Shaping a nanobody against PGAM5

One arginine stands apart at this site on the mitochondrial serine/threonine phosphatase PGAM5: it sits on a strand, while the rest of the site comes from helices and loops. We follow a nanobody as its side chains are replaced against this surface. Every structure and outcome here comes from computational prediction, and none has been confirmed by experiment.

Target sequence: MRDPKSLVKPMKPDNESNQNTYHEQLINKTAKATRHIILIRHGQYNVEAKTDADGTLTNLGRQQAEATGKRLQELGFPYTLLVHSTMTRAQETAKIIEKSLKNIKVKCDPILNEGSPIQPEPPSSNWKPEVNYYRDGPRIEAAFRKYFHRADFSQKNDSYTILVCHANVIRYFVCRALQFPPKSWLRLSLNHASITWVTIYPDGIVKLWVFGESGHMKPQLIS

Starting nanobody: DVQLVESGGGLVHPGGSLRLSCAASGRTSGLYLTGWFRQAPGKDREFVAAISRDEGDRYYADSVQGRFTISRDNDKNSVYLQMNSLKPEDTAVYYCAAGDEFDLGSVGARFDYWGRGTQVTVSS

A model of the two together, with the target as the first chain:
Amino acid sequence: MRDPKSLVKPMKPDNESNQNTYHEQLINKTAKATRHIILIRHGQYNVEAKTDADGTLTNLGRQQAEATGKRLQELGFPYTLLVHSTMTRAQETAKIIEKSLKNIKVKCDPILNEGSPIQPEPPSSNWKPEVNYYRDGPRIEAAFRKYFHRADFSQKNDSYTILVCHANVIRYFVCRALQFPPKSWLRLSLNHASITWVTIYPDGIVKLWVFGESGHMKPQLIS
Amino acid sequence: DVQLVESGGGLVHPGGSLRLSCAASGRTSGLYLTGWFRQAPGKDREFVAAISRDEGDRYYADSVQGRFTISRDNDKNSVYLQMNSLKPEDTAVYYCAAGDEFDLGSVGARFDYWGRGTQVTVSS
Repeated sequence: MRDPKSLVKPMKPDNESNQNTYHEQLINKTAKATRHIILIRHGQYNVEAKTDADGTLTNLGRQQAEATGKRLQELGFPYTLLVHSTMTRAQETAKIIEKSLKNIKVKCDPILNEGSPIQPEPPSSNWKPEVNYYRDGPRIEAAFRKYFHRADFSQKNDSYTILVCHANVIRYFVCRALQFPPKSWLRLSLNHASITWVTIYPDGIVKLWVFGESGHMKPQLIS
Repeated sequence: DVQLVESGGGLVHPGGSLRLSCAASGRTSGLYLTGWFRQAPGKDREFVAAISRDEGDRYYADSVQGRFTISRDNDKNSVYLQMNSLKPEDTAVYYCAAGDEFDLGSVGARFDYWGRGTQVTVSS
């Protein structure tokens, strides 16, 4: 089981100092701030698309994203950053949510793109070639480490980061963050445009407040 | 190999309802989505609705959103399309289709398996 304090921000390997002890030095420093990570699954999209560019949101998907944007506005948290995957469906979802959250900084990051993180247990009925997990697994693990860490000692204020991404990566991030067996990711279910909220405290303890919340949507919008 | 059999088609007046069923048999493991396409005479086949096997994700074309509902019964290996508030424009042959993800987990579905179709006619 991971020591909560070891959940630290990854480091560039080529700094001028002694790289072998830098990770240990970070673990020993006291964080002061809490990091909130709010994961949004993209809205429903054109499932018959043959290219990412054609994978635009449906009308229902746009309505779902609008409802989620309004819910985030109602919650009134001091959101500091929205990052979305570079896939079309996530970008469109993020643009709609951004309208409800004026003045939020927006970035894109392909590390958040969808993929196959690890062979699930129980096995998926949607069989995948082993190469999918080899291709995507290291990237998705790197994405987890990039975003899910306790605050750096220099961060003075709590932060609320919104990640607009995809079902499989969200499932995997939650399993990894809470230290559930990573293979359990497919046992979690979440609707389009749903809200998942994770908090990482200064001591590295992780808390899940809600997974896949869709209660802000009318039943006709849920998919 | 996978076999898909549709049922429930027929003739209905505008504003009416029909329920289509698609029973799947054979080697159904590995299928990501099962759903419905339709084709009116002289037109291209178009997507209607689909549901994912494991996650229960539902997908609807804009033209049917709010009027059609897709569901599944895993015990019977069946997918259903409840069609309400039917319009003359819904007249078509409805095909059950199933398939795997199109691009290694990143984009839509590749629908490789198709039923023979069932006629739905909406006419006054």

Numbering runs sequentially along each chain, without an antibody scheme. At the start, the binder's CDR2 reaches that arginine, target Arg41, while CDR1, CDR3 and the framework gather around target Val47. Each round modifies the current lead, the best design so far.

Round 1 tries Gly108Arg in CDR3, where the glycine grazes target Tyr45, Val47 and Ala49. The variant is predicted to bind less avidly than the current lead. The arginine only brushes target Lys50, so it probably adds bulk near a like charge without finding a partner.

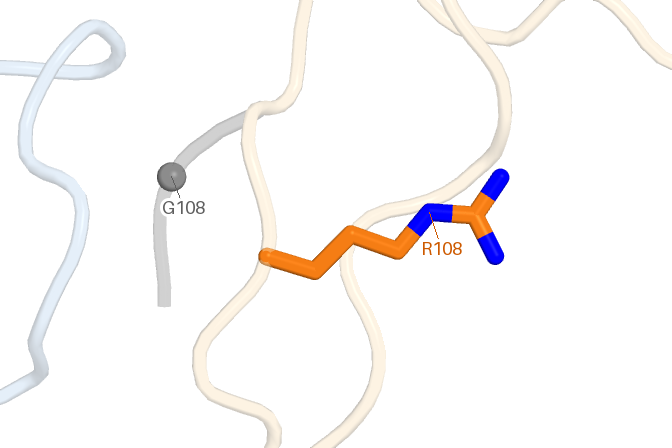
Gly108Arg, with the old side chain in gray and the new in orange; target residues, blue in other close-ups, are too distant to be drawn. Dashes in these pictures mark polar contacts in a single prediction; the text follows the consensus of the predictions, so the two can differ.

Round 2 combines Ser29Arg, Gly30Asp and Leu33Arg in CDR1. Ser29 skims target Ser125, Gly30 shares a backbone hydrogen bond with it, and Leu33 rests on target Val47. Once these are introduced, the nanobody becomes a far weaker binder in the model. It cannot be placed reliably. A charge against the nonpolar valine is a plausible cause, but the replacements are not separated.

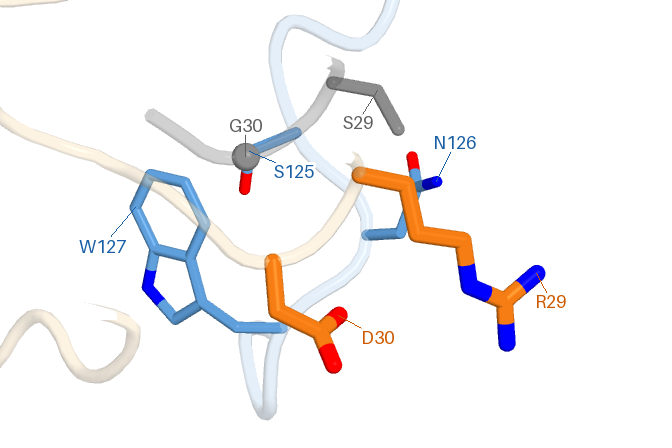
Gly30Asp and Ser29Arg, with target Ser125, Asn126 and Trp127.

Round 3 joins Leu31Lys and Leu33Lys in CDR1 with Ser106Leu in CDR3. Leu31 lightly touches target Ser125 and Asn126, Leu33 meets target Val47, and the Ser106 backbone hydrogen-bonds to target Arg89. Together they make predicted binding much weaker. No dependable pose emerges. Position 33 again receives a charge, though either companion could also be responsible.

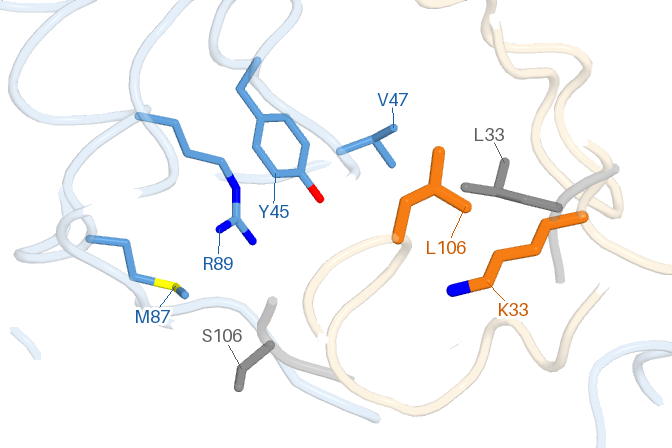
Ser106Leu and Leu33Lys laid onto the earlier pose, with target Tyr45, Val47, Met87 and Arg89.

Round 4 tries Arg58Pro in CDR2, where the arginine lies against target Ser223 and hydrogen-bonds to it through the binder's backbone. With proline here, modelled binding is sharply down against the current lead. The pose is uncertain. Proline lacks an amide hydrogen and restricts the backbone, either of which could disturb this stretch of CDR2.

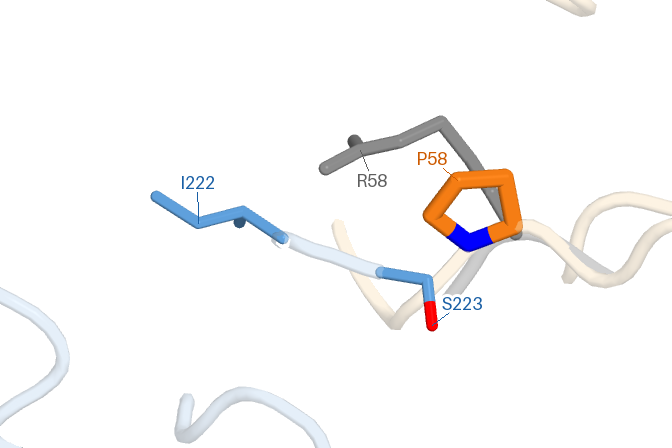
Arg58Pro laid onto the earlier pose, with target Ile222 and Ser223.

Round 5 makes Asp57Glu in CDR2. The aspartate forms a salt bridge with target Arg41 and leans on target His192. The variant shows greatly reduced predicted binding. Glutamate keeps the bridge but leaves the histidine, and the hydrogen bonds from binder Arg53 to target Ser125 and binder Tyr60 to target Gln44 disappear. The extra methylene seems to push neighbouring contacts out of place.

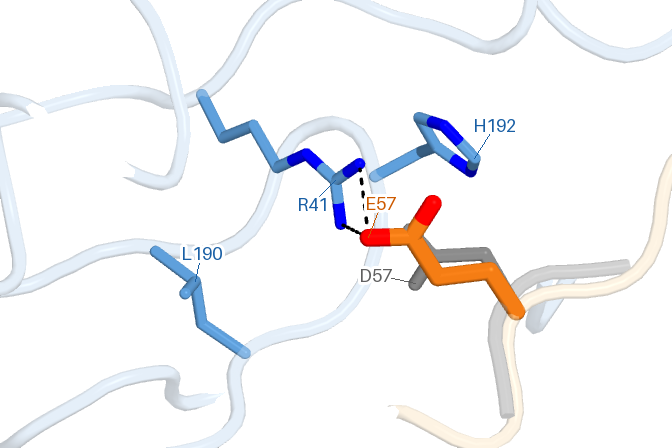
Asp57Glu, with target Arg41, Leu190 and His192.

Round 6 tries Gly30Ala, at the CDR1 glycine whose backbone pairs with target Ser125. The variant is expected to bind about as well as the current lead, so the starting design stays. Alanine loses that bond and only grazes target Ser125 and Asn126, while binder Asp100 gains a hydrogen bond to the asparagine. Gains and losses may roughly cancel.

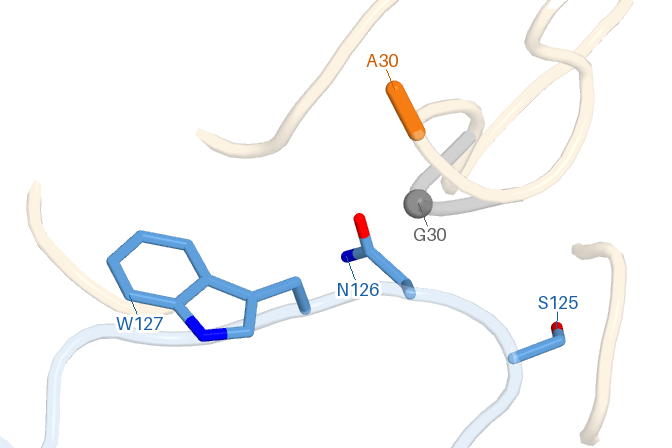
Gly30Ala, with target Ser125, Asn126 and Trp127.

Round 7 combines Gly105Asn, Val107Phe and Ala109Met in CDR3. Gly105 skims target Glu114, Val107 nestles against target Ala49, Lys50 and Thr51, and Ala109 pairs backbones with target Val47. With these in place, the nanobody is predicted to be a weaker binder. Asn105 hydrogen-bonds to target Gly115 and Asp136, and Met109 keeps the backbone bond, but Phe107 retains only target Thr51. The ring may fit this loop less well than valine, although its effect is not isolated.

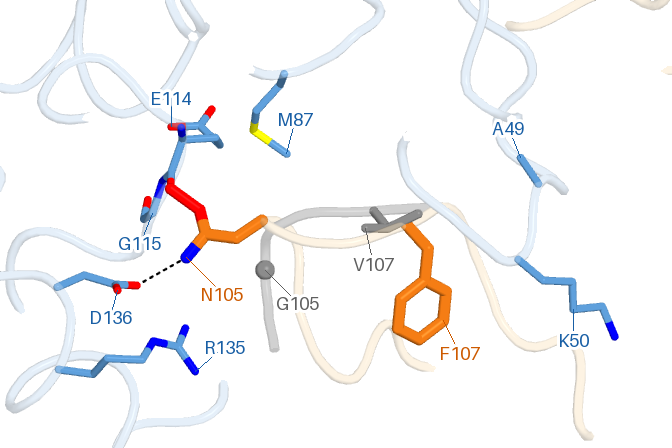
Val107Phe and Gly105Asn, with target residues including Ala49, Lys50, Gly115 and Asp136.

Round 8 makes Asp57Ser, replacing the aspartate that meets target Arg41 and His192. This makes computed binding stronger, and the variant becomes the current lead. Serine hydrogen-bonds to target Arg41, as does the backbone of binder Gly56. Binder Asp54 gives up hydrogen bonds to target Ser124 and the Ser125 backbone, and gains a salt bridge with target Arg171. Set beside the glutamate result, this suggests that small size matters more than charge at position 57.

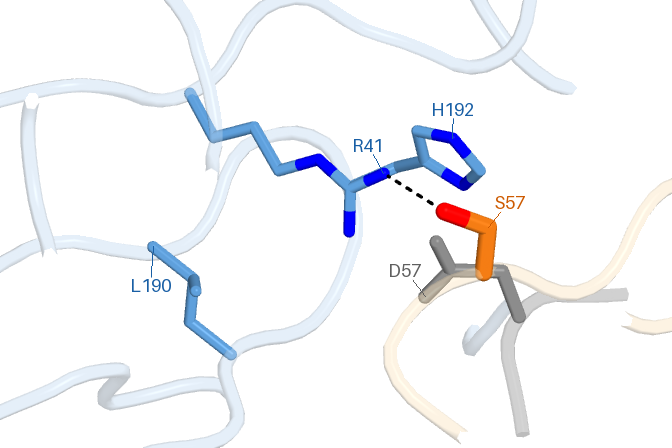
Asp57Ser, with target Arg41, Leu190 and His192.

Round 9 tries Gly30Ser in CDR1, where the glycine now only brushes target Ser125 and Trp127. Predicted binding is flat against the current lead, and glycine stays. Serine finds no lasting contact. As with alanine, a small side chain appears to be tolerated without adding anything.

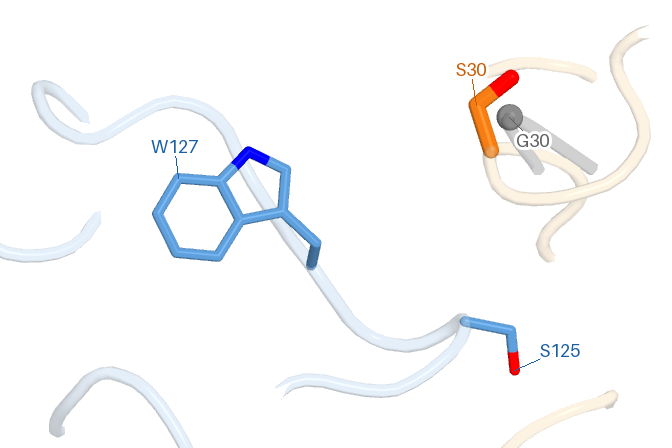
Gly30Ser, with target Ser125 and Trp127.

Round 10 makes Glu55Leu in CDR2. The glutamate began in a salt bridge with target Arg171, but in the current lead it merely grazes target Ser189. The variant shows improved binding in the model and is carried forward. Leucine lies against both residues, and its backbone hydrogen-bonds to the serine. Arginine has a nonpolar stem as well as a charged tip, so leucine plausibly serves better here than an unpaired acid.

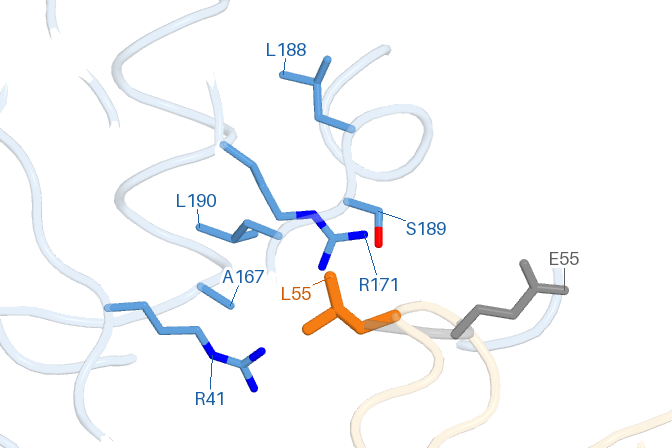
Glu55Leu, with target residues including Ala167, Arg171, Leu188 and Ser189.

Round 11 combines Leu31Met, Ser57Arg and Ser106Ala, one in each CDR. Leu31 has no stable partner, Ser57 hydrogen-bonds to target Arg41, and Ser106 skims target Asp52 and Met87. The variant is expected to bind far less avidly than the current lead. Its pose is unresolved. Suspicion falls on binder Arg57, long and positive beside a target arginine, but it is not tested alone.

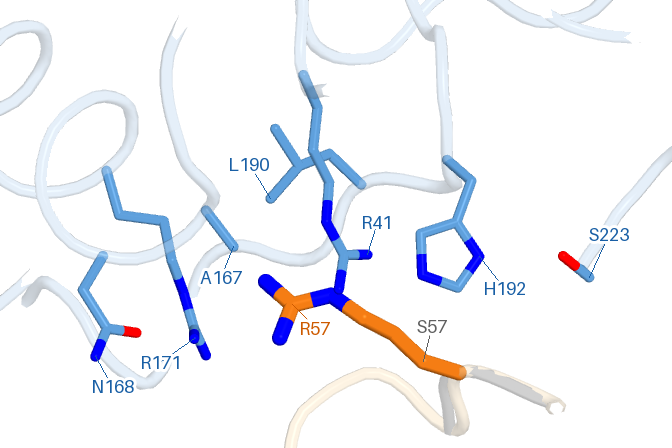
Ser57Arg laid onto the earlier pose, with target residues including Arg41, Arg171 and His192.

Round 12 tries Leu33Trp, at the CDR1 leucine resting on target Val47. Once tryptophan is introduced, the modelled nanobody becomes a much weaker binder. No trustworthy pose remains. Since tryptophan is also hydrophobic, its bulk or shape is the likely problem.

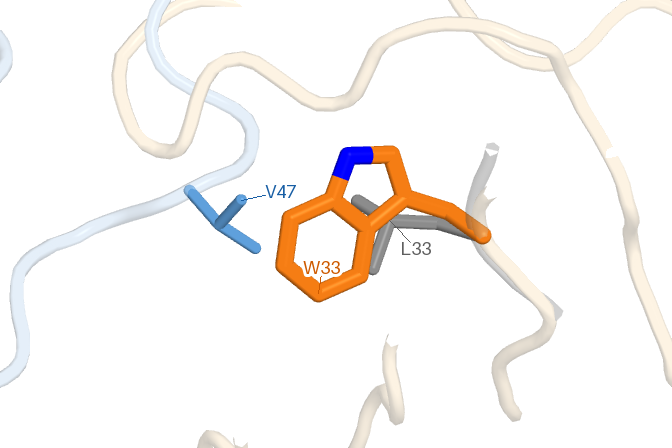
Leu33Trp laid onto the earlier pose, with target Val47.

Round 13 combines Asp100Glu, Gly105Asp and Arg110Lys in CDR3. Asp100 and Arg110 have no persistent target contact, while Gly105 lightly touches target Met87, Arg89 and Glu114. The set makes predicted binding stronger, and all three enter the current lead. Asp105 forms a salt bridge with target Arg135, whereas Glu100 and Lys110 remain without steady partners. The bridge is an appealing explanation, but it is not isolated, and other contacts change too: binder Phe37 takes over from binder Phe47 against target Glu48.

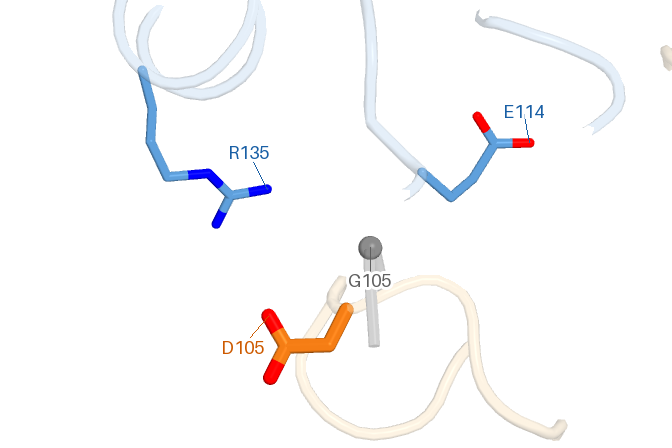
Gly105Asp, with target Glu114 and Arg135.

Round 14 makes Leu31Asn in CDR1, where the leucine just brushes target Asn126. The variant shows reduced predicted binding and is set aside. Asparagine settles against target Trp127, but the pose shifts, parting binder Leu33 from target Val47 and binder Asp54 from target Ser124. Those losses may outweigh the new contacts.

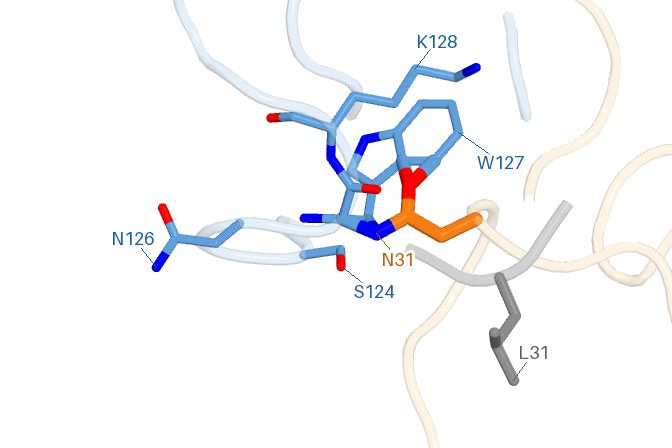
Leu31Asn with the old binder laid onto the new pose, beside target Ser124, Asn126, Trp127 and Lys128.

The best design overall comes from round 13 and carries Glu55Leu, Asp57Ser, Asp100Glu, Gly105Asp and Arg110Lys. It is predicted to bind far better than the start, with a confidently modelled interface.

Final nanobody: DVQLVESGGGLVHPGGSLRLSCAASGRTSGLYLTGWFRQAPGKDREFVAAISRDLGSRYYADSVQGRFTISRDNDKNSVYLQMNSLKPEDTAVYYCAAGEEFDLDSVGAKFDYWGRGTQVTVSS

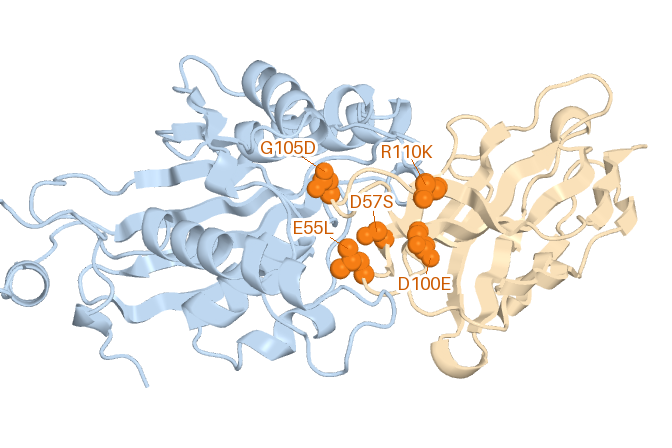
The final complex, with the target pale blue, the binder pale orange and the replaced side chains as orange spheres.

What does this target want? In CDR2, the predictions favor a small polar side chain at position 57, facing target Arg41, and leucine at 55, against target Arg171. Around them, binder Asp54 hydrogen-bonds to the target's Ser124 to Asn126 loop, Arg58 holds target Ser223, and Tyr59 lies across target Tyr45, Val47 and His192. The binder's hydrophobic Leu33, Phe47 and Phe111 also surround that valine, while CDR3 residues 107 to 109 grip its loop through their backbone. Acids at binder positions 101 and 105 pair with target Lys128 and Arg135, though Asp105 is supported only as part of a set.

The predictions argue against glutamate at binder position 57, proline at 58, tryptophan at 33, asparagine at 31 and arginine at 108. Positive charges at 33 or 57 and a ring at 107 are also suspect, on the weaker evidence of combined replacements. Overall, they favor side chains that fit the available room, even where that means giving up a salt bridge.